How does a small protein hold on to a surface that mixes a β-strand, with its backbone hydrogen-bonding groups, and helices bearing both greasy and charged side chains? That is the problem posed by this site on an alpha/beta hydrolase from Photobacterium damselae.

Target sequence: MKNLLKSVILCGSLLTSLSGCEIVKWKGQYDTHSLKKQGFSEHSLLLKEGGTLNYWQGGQGEPLLLLHGFGGSASATWLATMQELSKHYYVIAPDLLWFGKSHCLGRSNLTTQTEAIWQLLDHLKVQRVNVAGISYGGFVTYSLMARPERINKAIIIASPGPIFSDEHLAQLCQRANVKNPEELF

Starting minibinder, 65 residues: MDFLKLAQAYIAILDPDNGYSISGYLTEEVEEEIEEELDDENVSPPFKKLVRQARKLAKQAAASQ

The two are predicted to dock like this:
């Protein structure tokens, strides 16, 4: 009886794991197919510091830049938003550096993230952009606001909005027992 | 200081050209303020949709915490 129960529990765990992995793969393939069917295309940009920035684009109208959060990707975070807003915007959704298909040889910090986005916008010949950033992407959005002439409207979502201070990042690092804000993400 | 409260459903809408912003946690009062600003005839329908999608995502992020 103990051996049978152990076998049933192990089998159930393995089946759950396999089902979970297959569902995630199927959803990723479905999302990619849905975006391409709606006229989105996936691209990569060679960065001046080495590495590549992966991005999706689609739709027509005023440019709209969508910046995902920590642990996300362009399609995983923004799928529904891209599908809705591409009816009214030229939507640009990159994988932020070190997430999704994007990587860079530079330092892992907000400056490197922000410079990659400027390279993307310059490559696309987008002079002024509407931007929406969620969580970590909200910090990148705030960093882009250092060039306000390049930004039309900005929306920051689910970040400590007006408290992007070094003091609050330091307090968060202290509570998480890490030395640098980059290690929080 | 409670950083977990600061990470709740929050939105900031920034327009550098007009020197205007709306920001705060998504209470009923803040959501009403946002809707009043969106009712301005100079606010485009695409921008209204963008803001409403952003509010939905902010609430989803808060619910996951």
């Amino acid at each position: 009886m103990k051996n049978l129960l152990k076998s049933v529990i192990l089998c159930g765990s393995l089946l759950t794991s396999l089902s979970g992995c297959e569902i995630v793969k199927w959803k990723g393939q479905y999302d990619t197919h849905s975006l391409k069917k709606q006229g989105f295309s996936e691209h990569s940009l060679l960065l001046k510091e080495g590495g590549t920035l992966n991005y999706w684009q689609g739709g027509q109208g005023e440019p709209l830049l969508l910046l995902h959060g920590f642990g996300g990707s362009a399609s995983a975070t923004w799928l529904a938003t891209m599908q809705e807003l591409s009816k009214h915007y030229y939507v640009i959704a990159p994988d932020l550096l070190w997430f999704g298909k994007s990587h860079c040889l530079g330092r892992s910090n907000l400056t490197t993230q922000t410079e990659a986005i400027w390279q993307l916008l310059d490559h696309l010949k987008v002079q002024r952009v509407n931007v929406a950033g969620i969580s970590y992407g909200g910090f990148v959005t705030y960093s882009l606001m250092a060039r306000p002439e390049r930004i039309n409207k900005a929306i920051i979502i689910a970040s400590p909005g007006p408290i992007f201070s070094d003091e609050h990042l330091a307090q968060l690092c202290q509570r998480a027992n890490v030395k640098n804000p980059e290690e929080l993400f | 200081m409670d950083f977990l409260k600061l990470a709740q459903a929050y939105i900031a809408i920034l327009d550098p050209d007009n020197g205007y912003s709306i920001s705060g946690y998504l209470t009923e009062e803040v959501e009403e303020e946002i809707e009043e600003e969106l009712d301005d005839e100079n606010v485009s329908p695409p921008f209204k949709k963008l803001v409403r999608q952003a509010r939905k995502l902010a609430k989803q992020a808060a619910a996951s915490q």

All structures here are computed, and so is every verdict on binding; nothing is measured. Each round makes replacements in the baseline, the best binder so far, and is compared with it.

## Round 1

Problem: Categorise F47->H, in binder helix 3: is it predicted to enhance, reduce or preserve affinity?

Solution: Affinity-reducing, by prediction. F47 rests against target K153 and makes a backbone hydrogen bond to target Y89. Histidine cannot be placed reliably; its smaller, polar ring may cover the lysine's hydrocarbon stem less well.

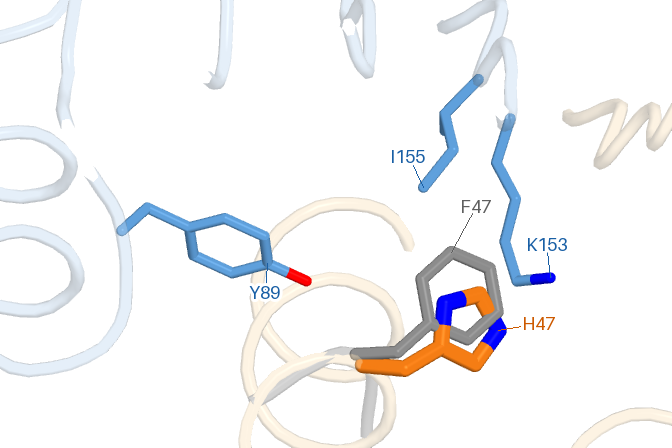
F47->H near target Y89, K153 and I155, with the old side chain gray, the new orange and target residues blue. The close-ups each come from a single predicted structure, whose polar contacts are dashed; a bond that most other predictions lack is treated as absent in the text.

## Round 2

Problem: With I11->K in its first strand, would the binder lose grip?

Solution: Yes, its predicted grip loosens sharply. I11 lies against target I155, and the variant has no dependable binding geometry. A charge probably suits this hydrocarbon contact poorly.

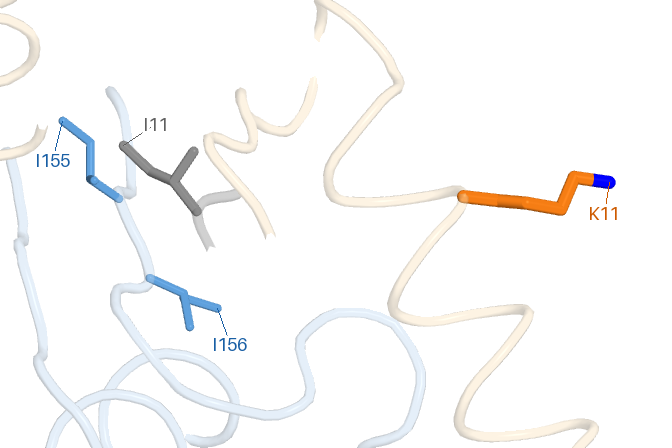
I11->K overlaid on the baseline pose, near target I155 and I156.

## Round 3

Problem: Does the F47->Q variant outperform the baseline?

Solution: No, it is predicted to underperform, and its placement is uncertain. Both polar substitutes fall short, suggesting that phenylalanine's nonpolar ring matters beside target K153.

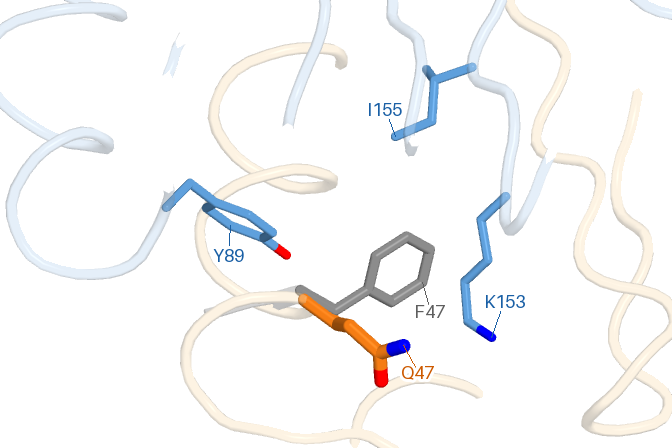
F47->Q overlaid on the baseline pose, near target Y89, K153 and I155.

## Round 4

Problem: Estimate whether I13->T, in binder strand 1, improves, impairs or maintains binding.

Solution: It likely impairs binding greatly, leaving no trustworthy model of the complex. I13 only grazes target A154, so its contacts do not explain the loss.

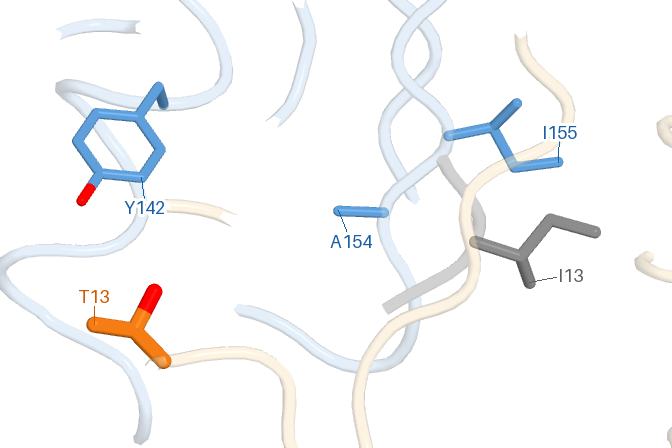
I13->T overlaid on the baseline pose, near target Y142, A154 and I155.

## Round 5

Problem: How would you describe the impact of I11->V, D15->Q and L50->A together?

Solution: Strongly negative, the prediction says, with no settled pose. I11 meets target I155, D15 forms a salt bridge with target K153, and L50 nestles among target L64, L85, Y89 and I155. Smaller side chains and a lost charge could each contribute.

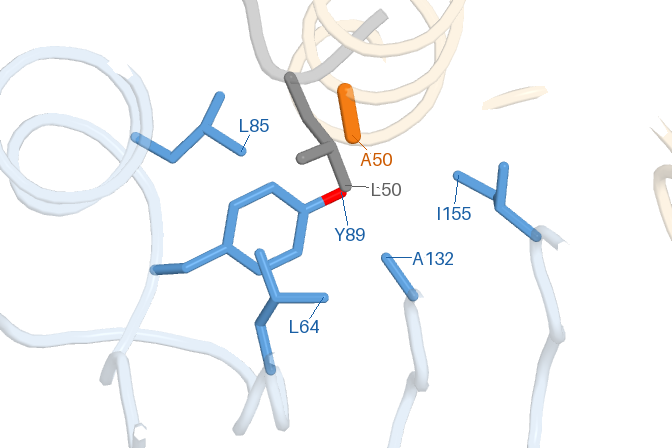
L50->A near target L64, L85, Y89 and I155.

## Round 6

Problem: Categorise the combined effect of Y10->W, I11->Y and P46->I on affinity.

Solution: Strongly affinity-reducing in the model, which cannot dock the variant convincingly. Y10 pairs its backbone with target A158, I11 touches target I155, and P46 lies against target H88 and Y89. Larger side chains may crowd these sites, but none is tested alone.

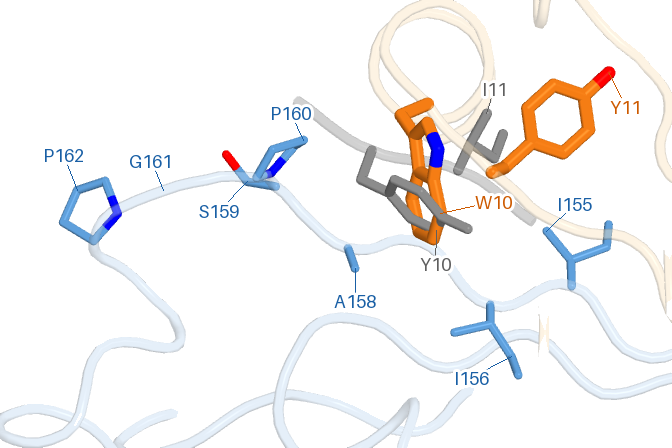
Y10->W and I11->Y near target I155, I156, A158 and S159.

## Round 7

Problem: If the L50->K variant were made, would it lose grip?

Solution: Yes, its grip is expected to loosen greatly. No reliable pose emerges, plausibly because lysine brings a charge into the greasy hollow around target L64, L85 and I155.

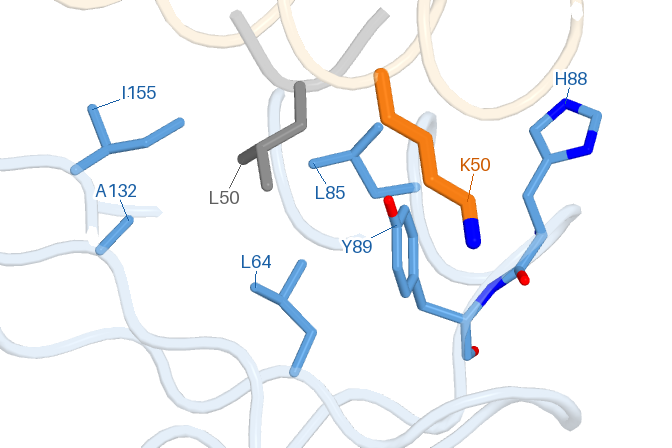
L50->K overlaid on the baseline pose, near target L64, L85, Y89 and I155.

## Round 8

Problem: Does a variant with F3->L, Y10->F and V51->A outperform the baseline?

Solution: No, its predicted binding is far poorer and its position unresolved. F3 leans on target H168, Q171 and L172, Y10 on target S159 and G161, and V51 skims target I155. Each replacement trims a side chain, and their effects cannot be separated.

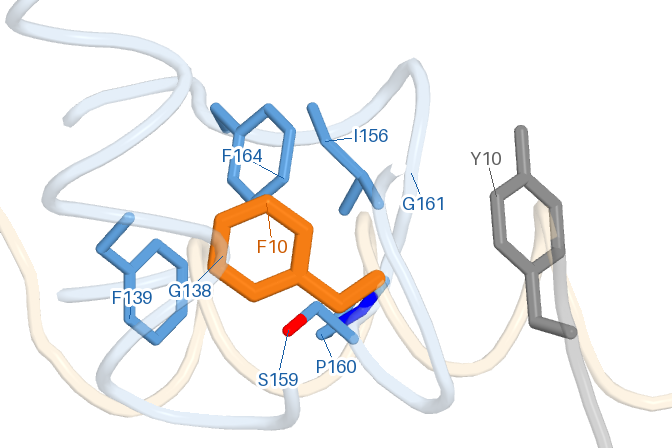
Y10->F overlaid on the baseline pose, near target S159, P160 and G161.

## Round 9

Problem: Estimate what A54->E, in binder helix 3, does to binding.

Solution: It likely impairs binding severely. A54 sits against target I157, whereas the variant finds no convincing fit. Glutamate is probably too large, too polar or both.

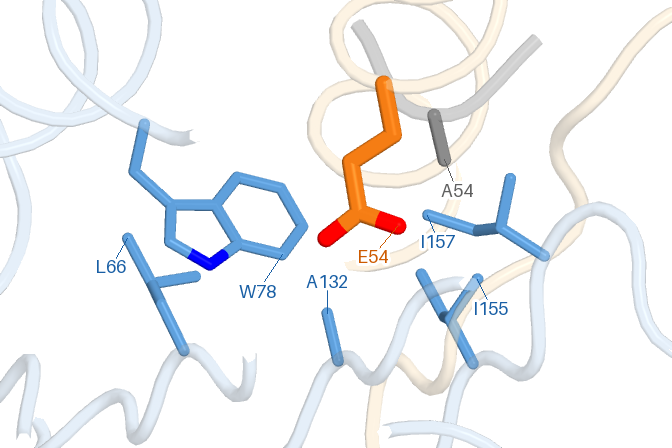
A54->E overlaid on the baseline pose, near target W78, I155 and I157.

## Round 10

Problem: How would you describe the impact of L57->K, further along that helix?

Solution: Very negative, by prediction, with the binder's placement in doubt. L57 covers target W78 and I157, nonpolar partners that presumably cannot compensate for burying a charge.

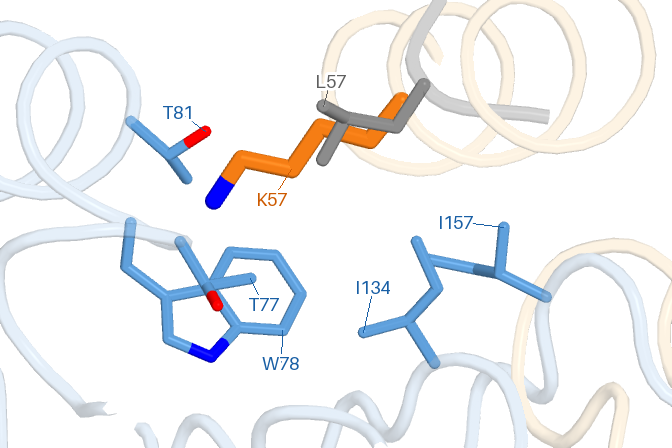
L57->K overlaid on the baseline pose, near target W78, I134 and I157.

## Round 11

Problem: Categorise the effect of F3->K, A12->P and V51->S on affinity.

Solution: Strongly affinity-reducing, as computed, and no clear pose remains. A12 shares a backbone hydrogen bond with target I156, and proline, lacking an amide hydrogen, may disrupt that pairing. Polar replacements facing target L172 and I155 could also be responsible.

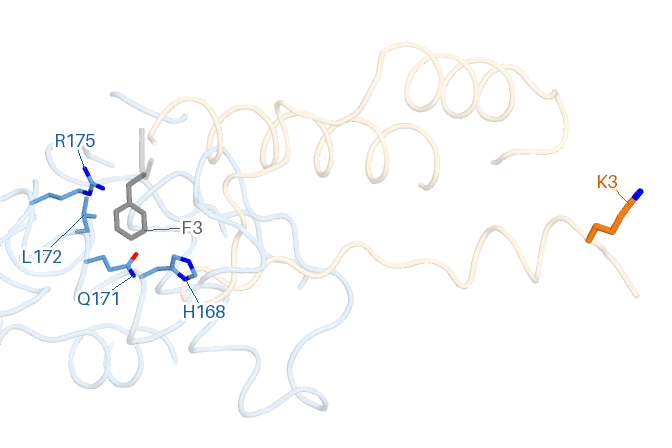
F3->K overlaid on the baseline pose, near target H168, Q171 and L172.

## Round 12

Problem: With Q53->V in helix 3, would the binder lose grip?

Solution: No, its predicted grip tightens greatly, and this becomes the baseline. Q53 only brushes target T81, while valine settles against both T81 and L85. The compact nonpolar side chain appears to extend the helix's hydrophobic face.

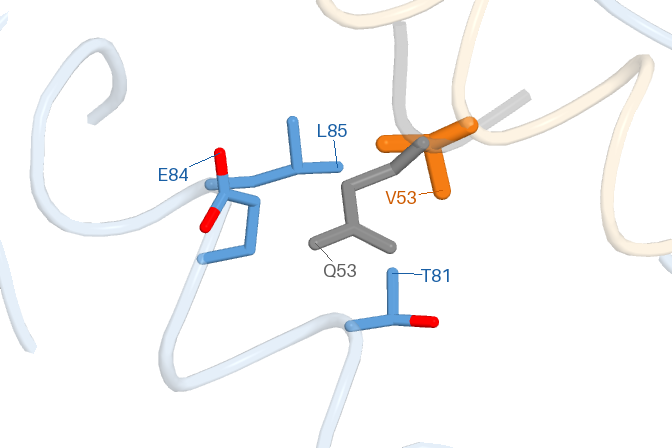
Q53->V near target T81, E84 and L85.

## Round 13

Problem: Does a variant with L14->D, D17->E and S23->A outperform the baseline?

Solution: No, it is predicted to underperform badly, without a credible pose. L14, in strand 1, contacts target M145 and A154; D17, in a loop, grazes target R128; S23 has no lasting target contact. These contacts do not identify the cause.

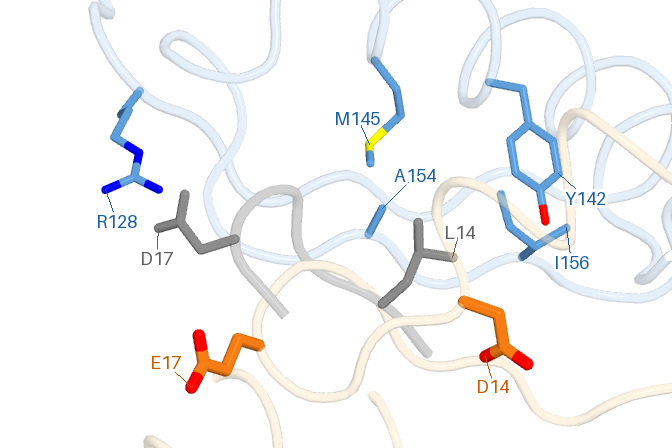
L14->D and D17->E overlaid on the baseline pose, near target R128, M145 and A154.

## Round 14

Problem: Estimate whether L14->D, D17->E and E37->Y together improve, impair or maintain binding.

Solution: They likely improve it, and all are carried forward. D14 keeps the contact with target M145 and the backbone bond to target A154. E17 forms a salt bridge with target K153, which Y37, in helix 2, now brushes.

The binder also repositions: L50 trades target Y89 for L85 and A132, P46 loses its backbone bond to Y89, and K49 leaves target H88. Round 13 shares two of these replacements, so the contrast implicates S23->A, E37->Y or both, for reasons the contacts leave unclear.

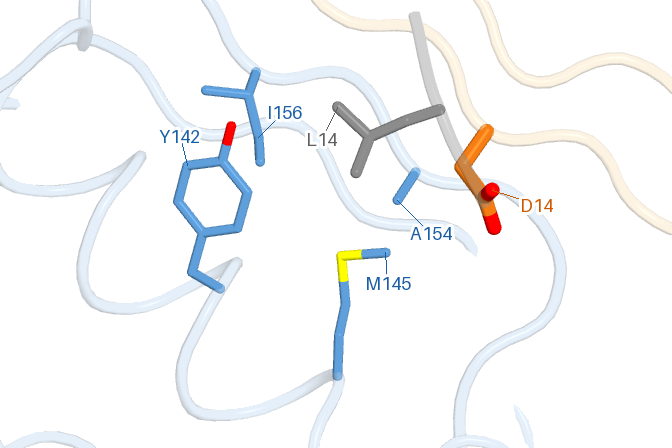
L14->D near target Y142, M145, A154 and I156.

## Round 15

Problem: How would you describe the impact of G19->K, Y20->T and V53->Q?

Solution: Strongly negative, most likely, with no secure placement. G19 and Y20, in strand 2, make no lasting target contact, and V53 now only skims target T81. Undoing round 12 may hurt, but so might disturbing the binder's fold.

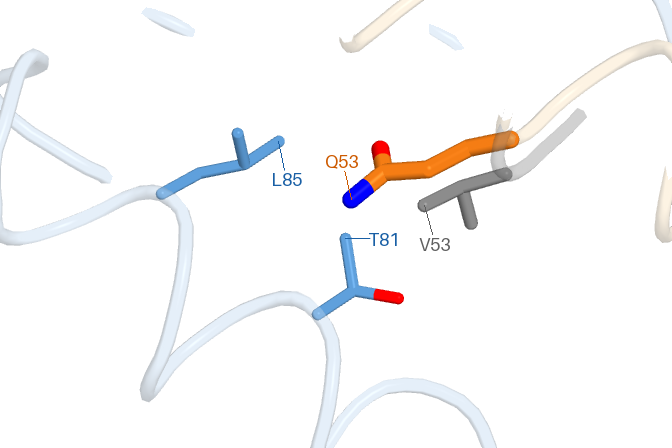
V53->Q overlaid on the baseline pose, near target T81 and L85.

## Round 16

Problem: Categorise the effect of L4->A, Y25->W and L57->G on affinity.

Solution: Affinity-reducing, by prediction. Position 4 stays clear of the target, and W25 rests on target P160 where Y25 grazed target I163. Glycine gives up L57's contacts with target W78, I134 and I157, a plausible though unisolated cause.

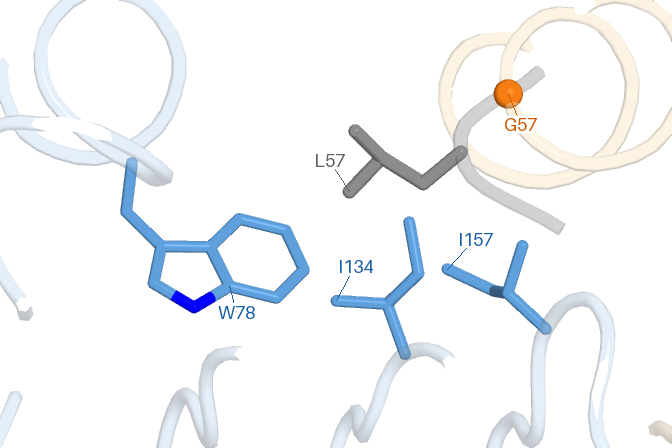
L57->G near target W78, I134 and I157.

## Round 17

Problem: With L4->I, D14->F and D15->W, would the binder lose grip?

Solution: Yes, its modelled grip loosens greatly. I4 reaches target L172 and F14 adds packing on target A154 and I156. However, W15 cannot keep the salt bridge to target K153, and L50 loses target L85 and A132. The added contacts apparently do not repay these losses.

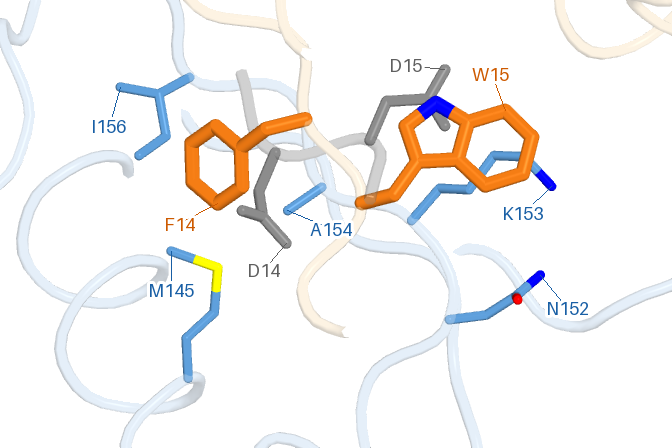
D14->F and D15->W near target M145, K153, A154 and I156.

## Round 18

Problem: Does a variant with M1->W, D15->W and L50->Y outperform the baseline?

Solution: No, it is predicted to fall far short, with no reliable pose. M1 touches target I163, D15 pairs with target K153, and L50 fills the hollow by target L64. Lost charge or excess bulk could be responsible.

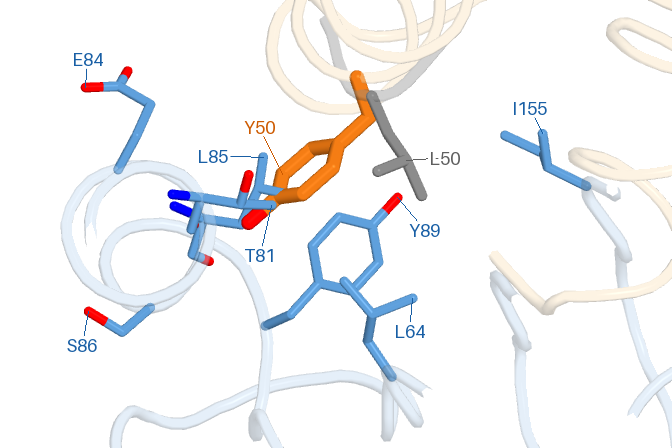
L50->Y overlaid on the baseline pose, near target L64, L85, Y89 and I155.

## What the target wants

The best design comes from round 14 and carries L14->D, D17->E, E37->Y and Q53->V. It has a confidently modelled interface and is predicted to bind far better than the start.

Final sequence: MDFLKLAQAYIAIDDPENGYSISGYLTEEVEEEIEEYLDDENVSPPFKKLVRVARKLAKQAAASQ

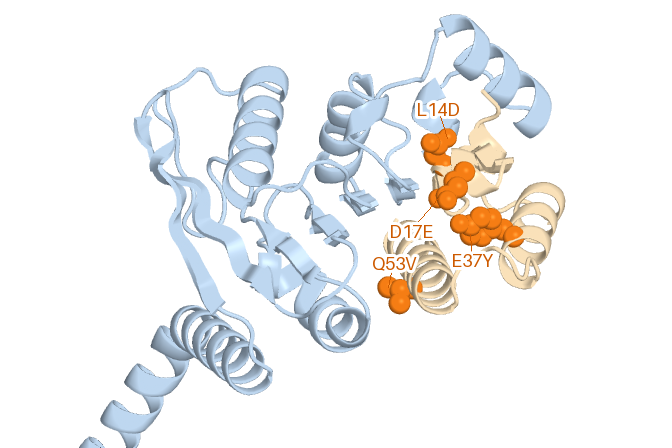
The final complex, with the target pale blue, the binder pale orange and side chains that differ from the start as orange spheres.

The predictions favor a binder strand whose positions 10, 12 and 14 pair through their backbones with target A158, I156 and A154, with isoleucines kept at 11 and 13. Binder Y10 also hydrogen-bonds to target Y142, while M1 and F3 cover target I163, F164 and L172.

They also favor a nonpolar face on helix 3: phenylalanine at 47, leucine at 50 and 57, valine at 53 and alanine at 54. Charges fit around it, with binder D15 and E17 meeting target K153 and binder K49 meeting target E84, although those pairs are never tested alone.

The clearest things to avoid are lysine at binder positions 11, 50 or 57, glutamate at 54, threonine at 13, and histidine or glutamine at 47. Proline in the pairing strand and loss of the charge at 15 are also suspect, on evidence from combined replacements only.